# Reading an antibody interface on a Micromonospora nucleotidyl transferase

The starting design is an antibody Fv that sits across a helix of its target, with heavy-chain loops reaching onto the neighboring surface. That target is a polymerase nucleotidyl transferase domain-containing protein from Micromonospora sp. TSRI0369, possibly just one domain of it. All structures and binding changes here come from computer prediction, with nothing measured at the bench.

Target sequence: MTISGMKRQRAALLVEQFLERLDQLQDEWPLRLVTEVCVFGSFARGAPEPADVDLDIEFDGTDWQFASERAQALSAGRDPHGDLRRPLVGRTRGCQLVYNMRARADFDLTLL

Starting design: VH: QVQLQQSGGGSVKPGGSLKLSCSASGFKYTSGWMSWVRQTPEKRLEWVASMLVVDLEQYPDTVKGRFTISRDTVKNIVYLQMSSLRSEDTAMYYCVRLYGRKSYWGQGTTVTVSS VL: DVLLTQTPLSLPVSLGEQASISCRSSQSVLDDNGINYLEWYLQKPGQSPKLLIYKASNRASGVPDRFSGSGSGTDFTLKISRVEAEDLGIYYCFQYLHEPHTFGGGTKLEIK

Predicted structure:
Amino acid sequence: MTISGMKRQRAALLVEQFLERLDQLQDEWPLRLVTEVCVFGSFARGAPEPADVDLDIEFDGTDWQFASERAQALSAGRDPHGDLRRPLVGRTRGCQLVYNMRARADFDLTLL
Amino acid sequence: QVQLQQSGGGSVKPGGSLKLSCSASGFKYTSGWMSWVRQTPEKRLEWVASMLVVDLEQYPDTVKGRFTISRDTVKNIVYLQMSSLRSEDTAMYYCVRLYGRKSYWGQGTTVTVSS
Amino acid sequence: DVLLTQTPLSLPVSLGEQASISCRSSQSVLDDNGINYLEWYLQKPGQSPKLLIYKASNRASGVPDRFSGSGSGTDFTLKISRVEAEDLGIYYCFQYLHEPHTFGGGTKLEIK
């Protein structure tokens, strides 16, 4: 099966859902660690049918509790950013998340 | 706490132009989707524009080509540039920040288009 | 365009009685993730509209529990279990799954 891109309205709703979830939990750990969110890729450049929505989550990775949970997740073979990803996207498809890419990205990031 | 403070508006003749402004404050992040909604004298509510980032503007056909939403993300201000105004554009215009659990509305700005 | 039809257009009620307002959508507002993009707003005289219910059934922050929303797809209901004087105004449903985003025509709640 070939996966075609999604319509921009669907991509826009995915971003809205993402921001809604962030707003809901932004004062609680771990999402209170998030400092900025950026969009990039074909959706951010105006593509009419992007394949997905690319999001960069900037957060304070020096937090000791997060580092501890990350280490535990890695030793258990789980997603080291799962504490951030699960509350933001859950089971929703269509979002691709990267973390703390702003300082090292060689592509444009648009601050949300 | 989030505040949306509107300015602009007024009376213009048909064919005229106005630019509305909406200053957003109190958001931890850049305000996400910003929208303009108008309320006609008959109390109907009509969505007229939404914007997330450049090239992600949405408009209904009734205003497409005449209205332009834009934003200054540094100052956190959203604009609605209205041109080729018609009498049916007469309404109270609200800027709106949509989050699912929360919806923030500005105080409203009246636009009157009449001869 | 998605037409939202509200009934009744005017709803006189005695204080303390239940009120029920219907919103019927010409197209389903339920997405493939099971989310209904349907909101309810109250506009009191002289004020901006205020969100009461989001995603068809969730109360917004600060909304009293006498307000409840139900329904899915095309048929939605807002109920007020015990009407108080502060509940007077015009109620609107709103959908944003389909572009253009559309409001219902409004239901005016007034005291007999």

HC and LC mark the antibody's heavy and light chains, and residues without either label belong to the target. Numbering runs sequentially along each chain instead of following an antibody scheme.

Along the helix, HC Trp33 lies against target Ala12 and Glu16, while LC Tyr37 and LC Tyr96 meet Leu13. Salt bridges link LC Asp31 and LC Asp32 to Arg10, LC Lys55 to Glu20, and HC Lys102 to Asp23. In CDR-H2, HC Leu52 covers Val15 and Phe43, and HC Val53 reaches Thr110 and Leu112. In CDR-H1, HC Tyr29 rests on Leu22.

Each variant is built on the best design so far, called the reference, and compared with it.

## Around the helix and the edge of CDR-H2

HC Tyr99Phe removes a hydroxyl from a CDR-H3 residue that only grazes target Glu20. The calculation is indifferent, so the reference stays. The phenylalanine rests against Asp23, and elsewhere HC Gln58 loses its hydrogen bond to Gln9. The hydroxyl appears to contribute little.

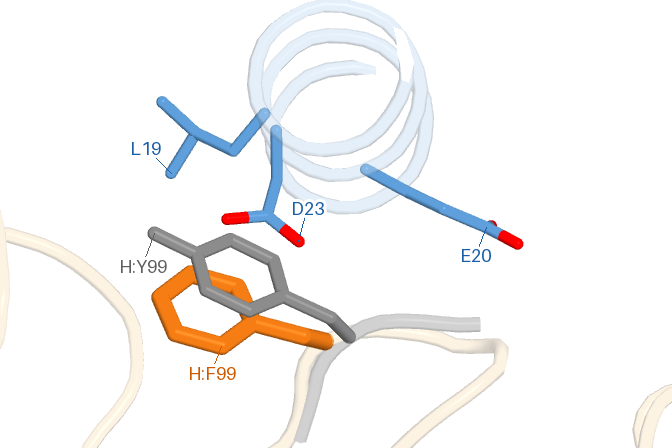
HC Tyr99Phe near target Leu19, Glu20 and Asp23, with the old side chain gray, the new one orange and target residues blue. Here and below, any dashes link polar atoms that lie close in one sampled model; the text goes by what most predictions agree on, which may be fewer bonds.

HC Val54Tyr/LC Lys55Gly changes both chains at once. The CDR-H2 valine brushes target Ala44, and the CDR-L2 lysine pairs with Glu20. This variant is disfavored by the calculation and dropped. It has no reliable placement on the target. A bulky ring may crowd the heavy-chain loop, and glycine cannot make the salt bridge, but either swap could be responsible.

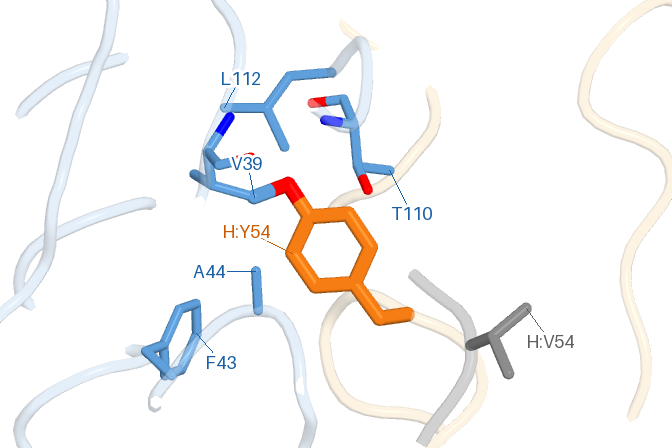
HC Val54Tyr with target Val39, Phe43, Ala44, Thr110 and Leu112.

LC Ile35Val shortens a CDR-L1 side chain at the fringe of target Gln17. The result is about level with the reference, which is retained. Valine touches Gln17 just as lightly. The salt bridges from HC Lys102 to Asp23 and from LC Asp31 to Arg10 disappear, suggesting that neither is essential.

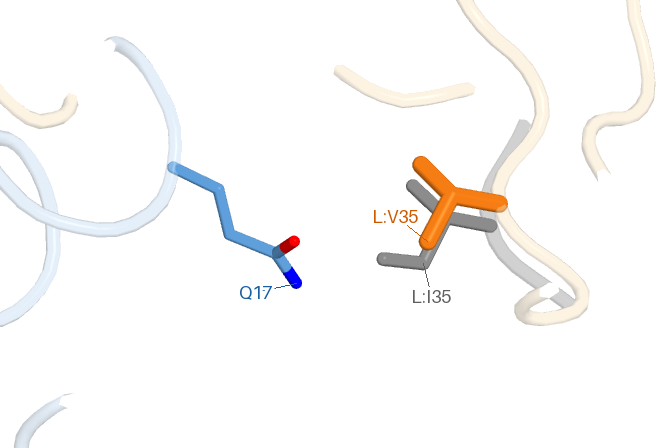
LC Ile35Val beside target Gln17.

## Target Arg8 and the face of the helix

HC Leu56Tyr places an aromatic ring in CDR-H2, where leucine leans on target Arg8. The calculation favors the swap, and this variant becomes the reference. Tyrosine leans on the same arginine, so the contacts alone do not explain the gain. A side chain that offers both packing surface and a polar group may suit this long, charged neighbor.

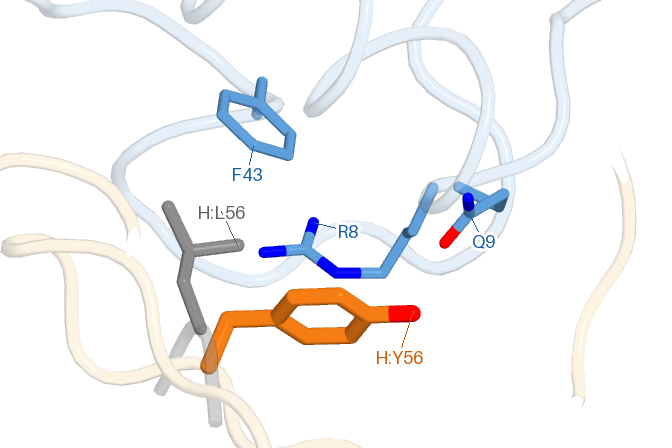
HC Leu56Tyr with target Arg8, Gln9 and Phe43.

HC Tyr99Val/LC Tyr37Met replaces two rings along the helix. In the current reference, HC Tyr99 skims target Glu16 and LC Tyr37 presses against Leu13. The pair is strongly disfavored and goes no further. No dependable pose emerges. Since phenylalanine is tolerated at HC 99, the cost may lie in losing that ring, the ring over Leu13, or both.

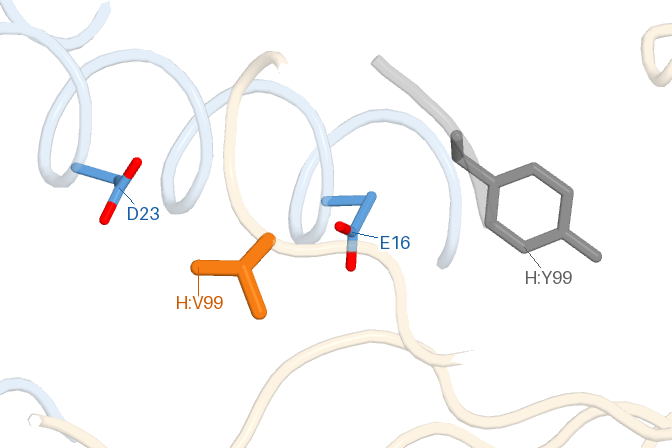
HC Tyr99Val, with the variant overlaid on the earlier design's pose, near target Glu16 and Asp23.

HC Tyr56Thr tries a much smaller residue in place of the tyrosine lying against target Arg8. The calculation sees little difference, and tyrosine stays. Threonine keeps the contact and adds a hydrogen bond to Arg8. Elsewhere, HC Tyr29 gains Leu19, HC Val53 gains Val15 and HC Trp33 gains a backbone hydrogen bond with Glu16, while HC Leu52 leaves Phe43 and HC Val54 leaves Thr110. A ring is evidently optional at HC 56. Tyrosine and threonine share a hydroxyl that leucine lacks, which may be what suits this site.

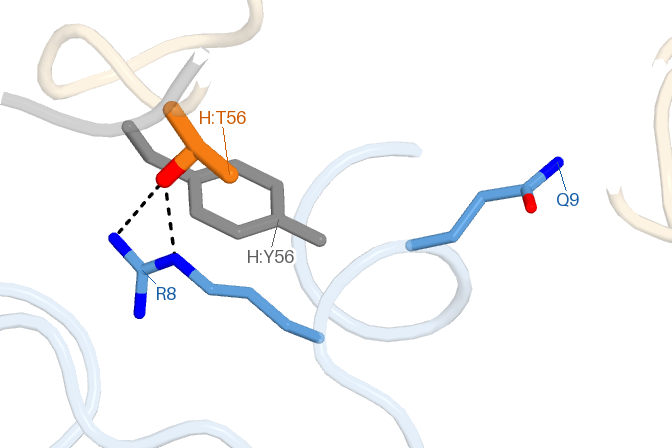
HC Tyr56Thr beside target Arg8 and Gln9.

LC Tyr54Phe takes the hydroxyl off a framework residue in slight contact with target Glu20. It is neither favored nor disfavored, leaving the reference as it is. Phenylalanine remains just as peripheral, although HC Trp33 picks up a hydrogen bond to the Ala12 backbone. This hydroxyl, too, seems dispensable.

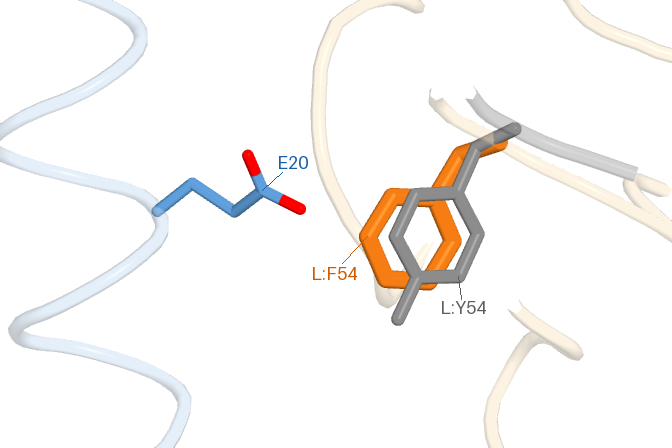
LC Tyr54Phe near target Glu20.

## Nonpolar contacts in CDR-H1, CDR-L3 and CDR-H2

HC Tyr29Phe/HC Trp33Val alters CDR-H1, where the tyrosine sits on target Leu22 and the tryptophan spans Leu13 and Glu16. The calculation disfavors the combination, and it is set aside. The antibody's position becomes uncertain. Shrinking tryptophan to valine removes far more surface than deleting a hydroxyl, making it the likelier cause, though neither swap is tested alone.

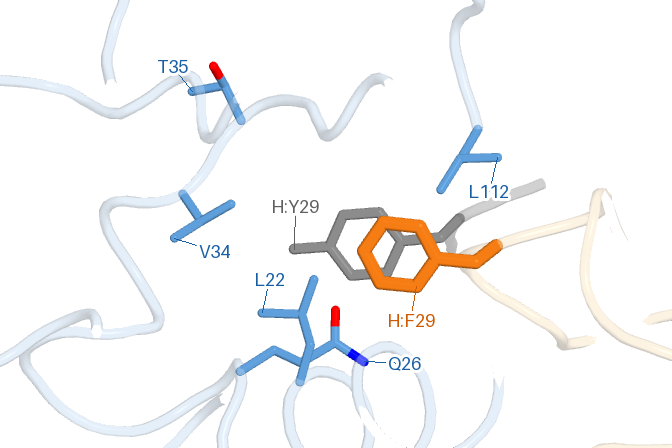
HC Tyr29Phe with target Leu22, Gln26, Val34, Thr35 and Leu112.

LC Tyr96Ala trims a CDR-L3 residue that covers target Leu13 and hydrogen-bonds to Gln9 through its backbone. The variant is disfavored, so the reference holds. The model cannot place it with confidence. Alanine could still offer the backbone bond, which suggests that this position needs a side chain long enough to reach the helix.

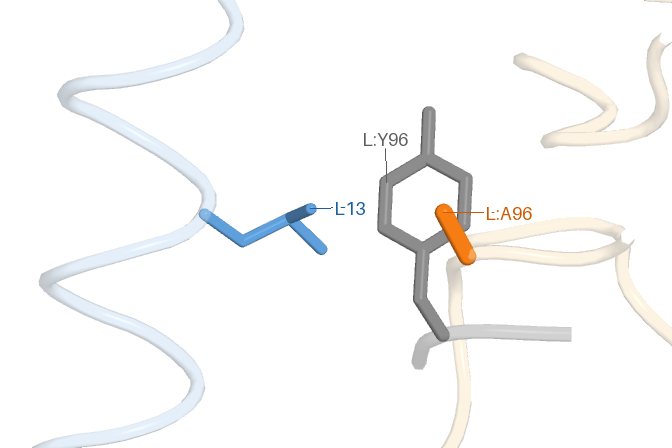
LC Tyr96Ala beside target Leu13.

HC Leu52Asn puts an amide where leucine nestles among target Ala12, Val15 and Phe43. The calculation comes down heavily against it, and leucine is kept. No convincing complex is predicted. Asparagine is fairly close to leucine in size, so polarity is the probable problem: these nonpolar side chains offer it no hydrogen-bond partners to replace water.

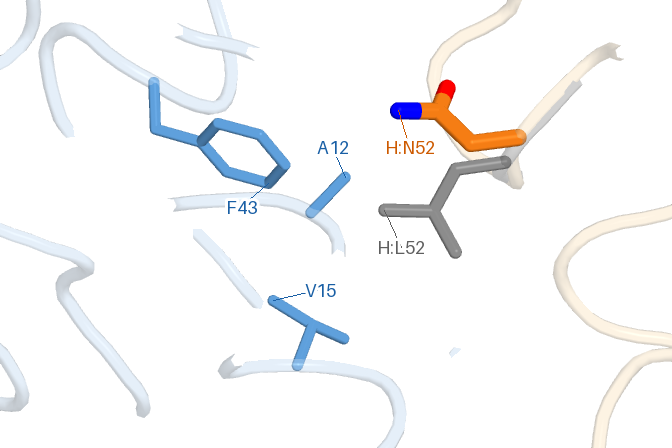
HC Leu52Asn among target Ala12, Val15 and Phe43.

LC Leu97His changes a CDR-L3 residue that makes only glancing contact with target Gln9 and Leu13. This swap is strongly disfavored and is not carried forward. The pose is again unresolved, and such light contacts do not explain so large a drop. Leucine may support the loop's shape or fill a space that a polar ring fits poorly.

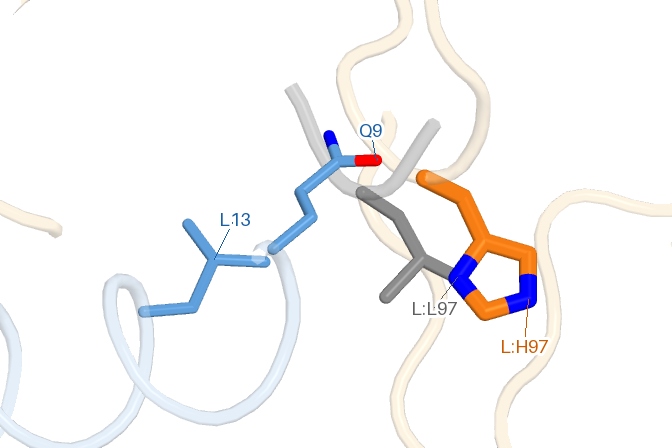
LC Leu97His near target Gln9 and Leu13.

## CDR-H2 and the surface around target Phe43

HC Val54Pro replaces a valine that now lies against target Phe43, Ala44 and Thr110. Proline is favored by the calculation and joins the reference. It makes less direct contact, only skimming Thr110. Over in CDR-H1, however, HC Lys28 gains a hydrogen bond to the Gln26 backbone, and HC Tyr29 settles against Val34 and Thr35. Proline restricts the backbone, so it may hold CDR-H2 in a shape that seats the whole heavy chain better.

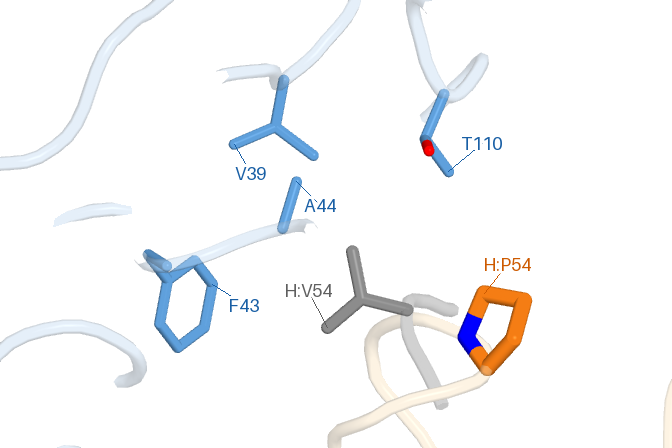
HC Val54Pro with target Val39, Phe43, Ala44 and Thr110.

HC Asp55Gly/HC Tyr56Gly removes two adjacent side chains. The aspartate touches target Arg45 and Gly46 and makes a backbone hydrogen bond with Arg8, while the tyrosine now contacts Arg8, Gln9, Ala12 and Phe43. The calculation disfavors this variant by a wide margin, and the reference is unchanged. Both glycines retain only faint contact with Arg8, and HC Gly55 also with Gly46. Packing is lost between HC Lys28 and Gln26, HC Trp33 and Leu13, and HC Leu52 and Ala12. Lost surface and a floppier loop could both contribute, and the two swaps cannot be separated.

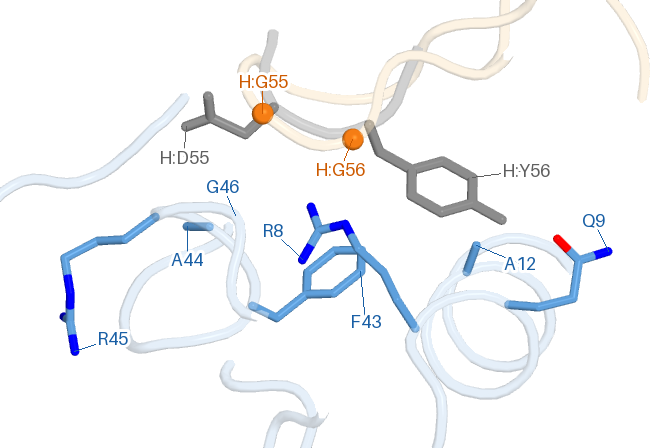
HC Asp55Gly/HC Tyr56Gly with target Arg8, Gln9, Ala12, Phe43, Ala44, Arg45 and Gly46.

HC Val53Ile/HC Asp55Asn makes conservative changes on either side of the proline. The valine contacts target Thr110, and the aspartate lies by Arg45 and Gly46 with its backbone bonded to Arg8. Together they are favored, giving a new reference. Isoleucine keeps Thr110 and extends to Val39, Phe43 and Ala44. Asparagine preserves the aspartate's contacts and adds a hydrogen bond to the Ala44 backbone, plausibly because its amide can donate one where a carboxylate cannot. HC Lys28 also bonds to the Val34 backbone. Fuller packing and the added bonds may each help, so the credit belongs to the pair.

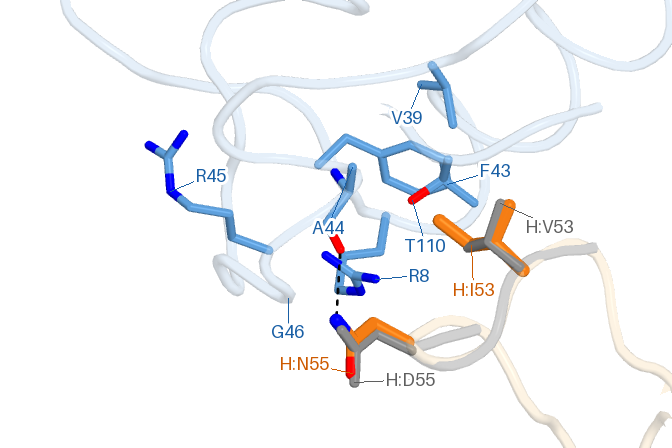
HC Val53Ile/HC Asp55Asn with target Arg8, Val39, Phe43, Ala44, Arg45, Gly46 and Thr110.

## The CDR-H2 flank and CDR-L3

HC Glu57Ile/LC Tyr96Arg combines a swap at a glutamate that has no consistent target contact with one at the tyrosine covering target Leu13. The calculation favors this variant, and it takes over as the reference. Isoleucine also stays clear of the target, whereas arginine forms a salt bridge with Glu16. New hydrogen bonds join HC Trp33 to Glu16, HC Arg71 to the Leu111 backbone, and the HC Arg101 backbone to Asp23 in place of Glu20. HC Trp33 lets go of Leu13, and HC Leu52 of Phe43.

Arginine has the reach that alanine lacks, plus a charge suited to the helix's acidic stretch. That is a plausible explanation, although an indirect effect of HC Glu57Ile cannot be excluded.

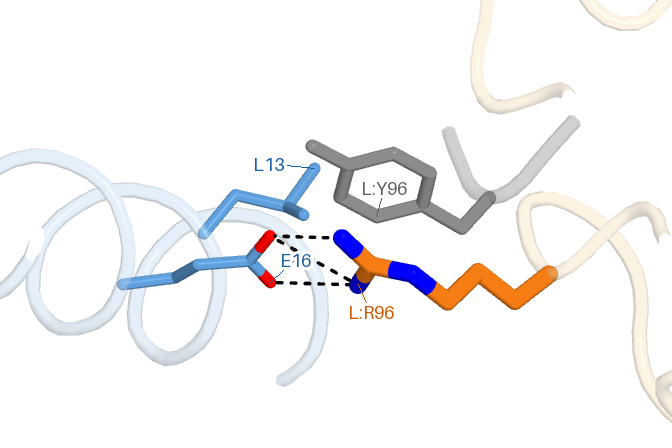
LC Tyr96Arg with target Leu13 and Glu16.

## What this target wants

The best design overall carries HC Val53Ile/Val54Pro/Asp55Asn/Leu56Tyr/Glu57Ile and LC Tyr96Arg. The calculation favors it strongly over the start and models its interface with confidence.

Final design: VH: QVQLQQSGGGSVKPGGSLKLSCSASGFKYTSGWMSWVRQTPEKRLEWVASMLIPNYIQYPDTVKGRFTISRDTVKNIVYLQMSSLRSEDTAMYYCVRLYGRKSYWGQGTTVTVSS VL: DVLLTQTPLSLPVSLGEQASISCRSSQSVLDDNGINYLEWYLQKPGQSPKLLIYKASNRASGVPDRFSGSGSGTDFTLKISRVEAEDLGIYYCFQRLHEPHTFGGGTKLEIK

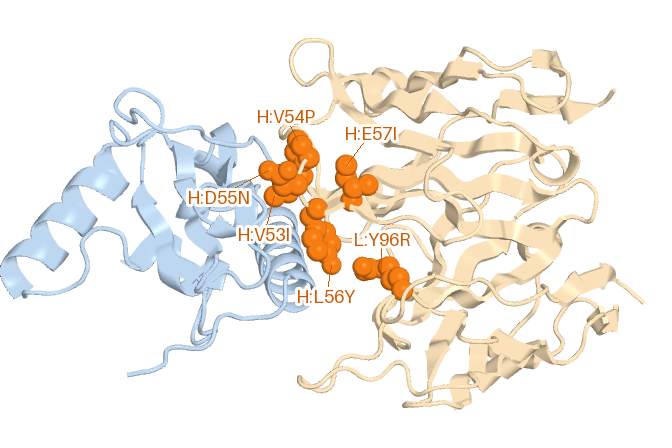
The whole final complex, with the target pale blue, the binder pale orange and the side chains that differ from the start shown as orange spheres.

The predictions favor a close-fitting CDR-H2. That means leucine at HC 52 against target Ala12 and Val15, and proline at HC 54 between an isoleucine facing Val39 and Phe43 and an asparagine bonding to the Ala44 backbone, the latter two supported as a pair. At HC 56, either tyrosine or threonine suits Arg8.

Along the helix, the favored design offers positive charge, with LC Arg96 at target Glu16 and LC Lys55 at Glu20. It keeps LC Leu97 and the rings of HC Trp33, HC Tyr99 and LC Tyr37, although those rings are only ever removed in double swaps. HC Tyr29 extends the interface over Leu22 and Val34. There is more latitude at LC 35 and in the hydroxyls of HC Tyr99 and LC Tyr54.

The calculation argues against asparagine at HC 52, histidine at LC 97, alanine at LC 96, paired glycines at HC 55 and 56, and tyrosine at HC 54 combined with glycine at LC 55. Predicted binding is best when the hydrophobic patch stays covered and polar side chains can reach a matching partner.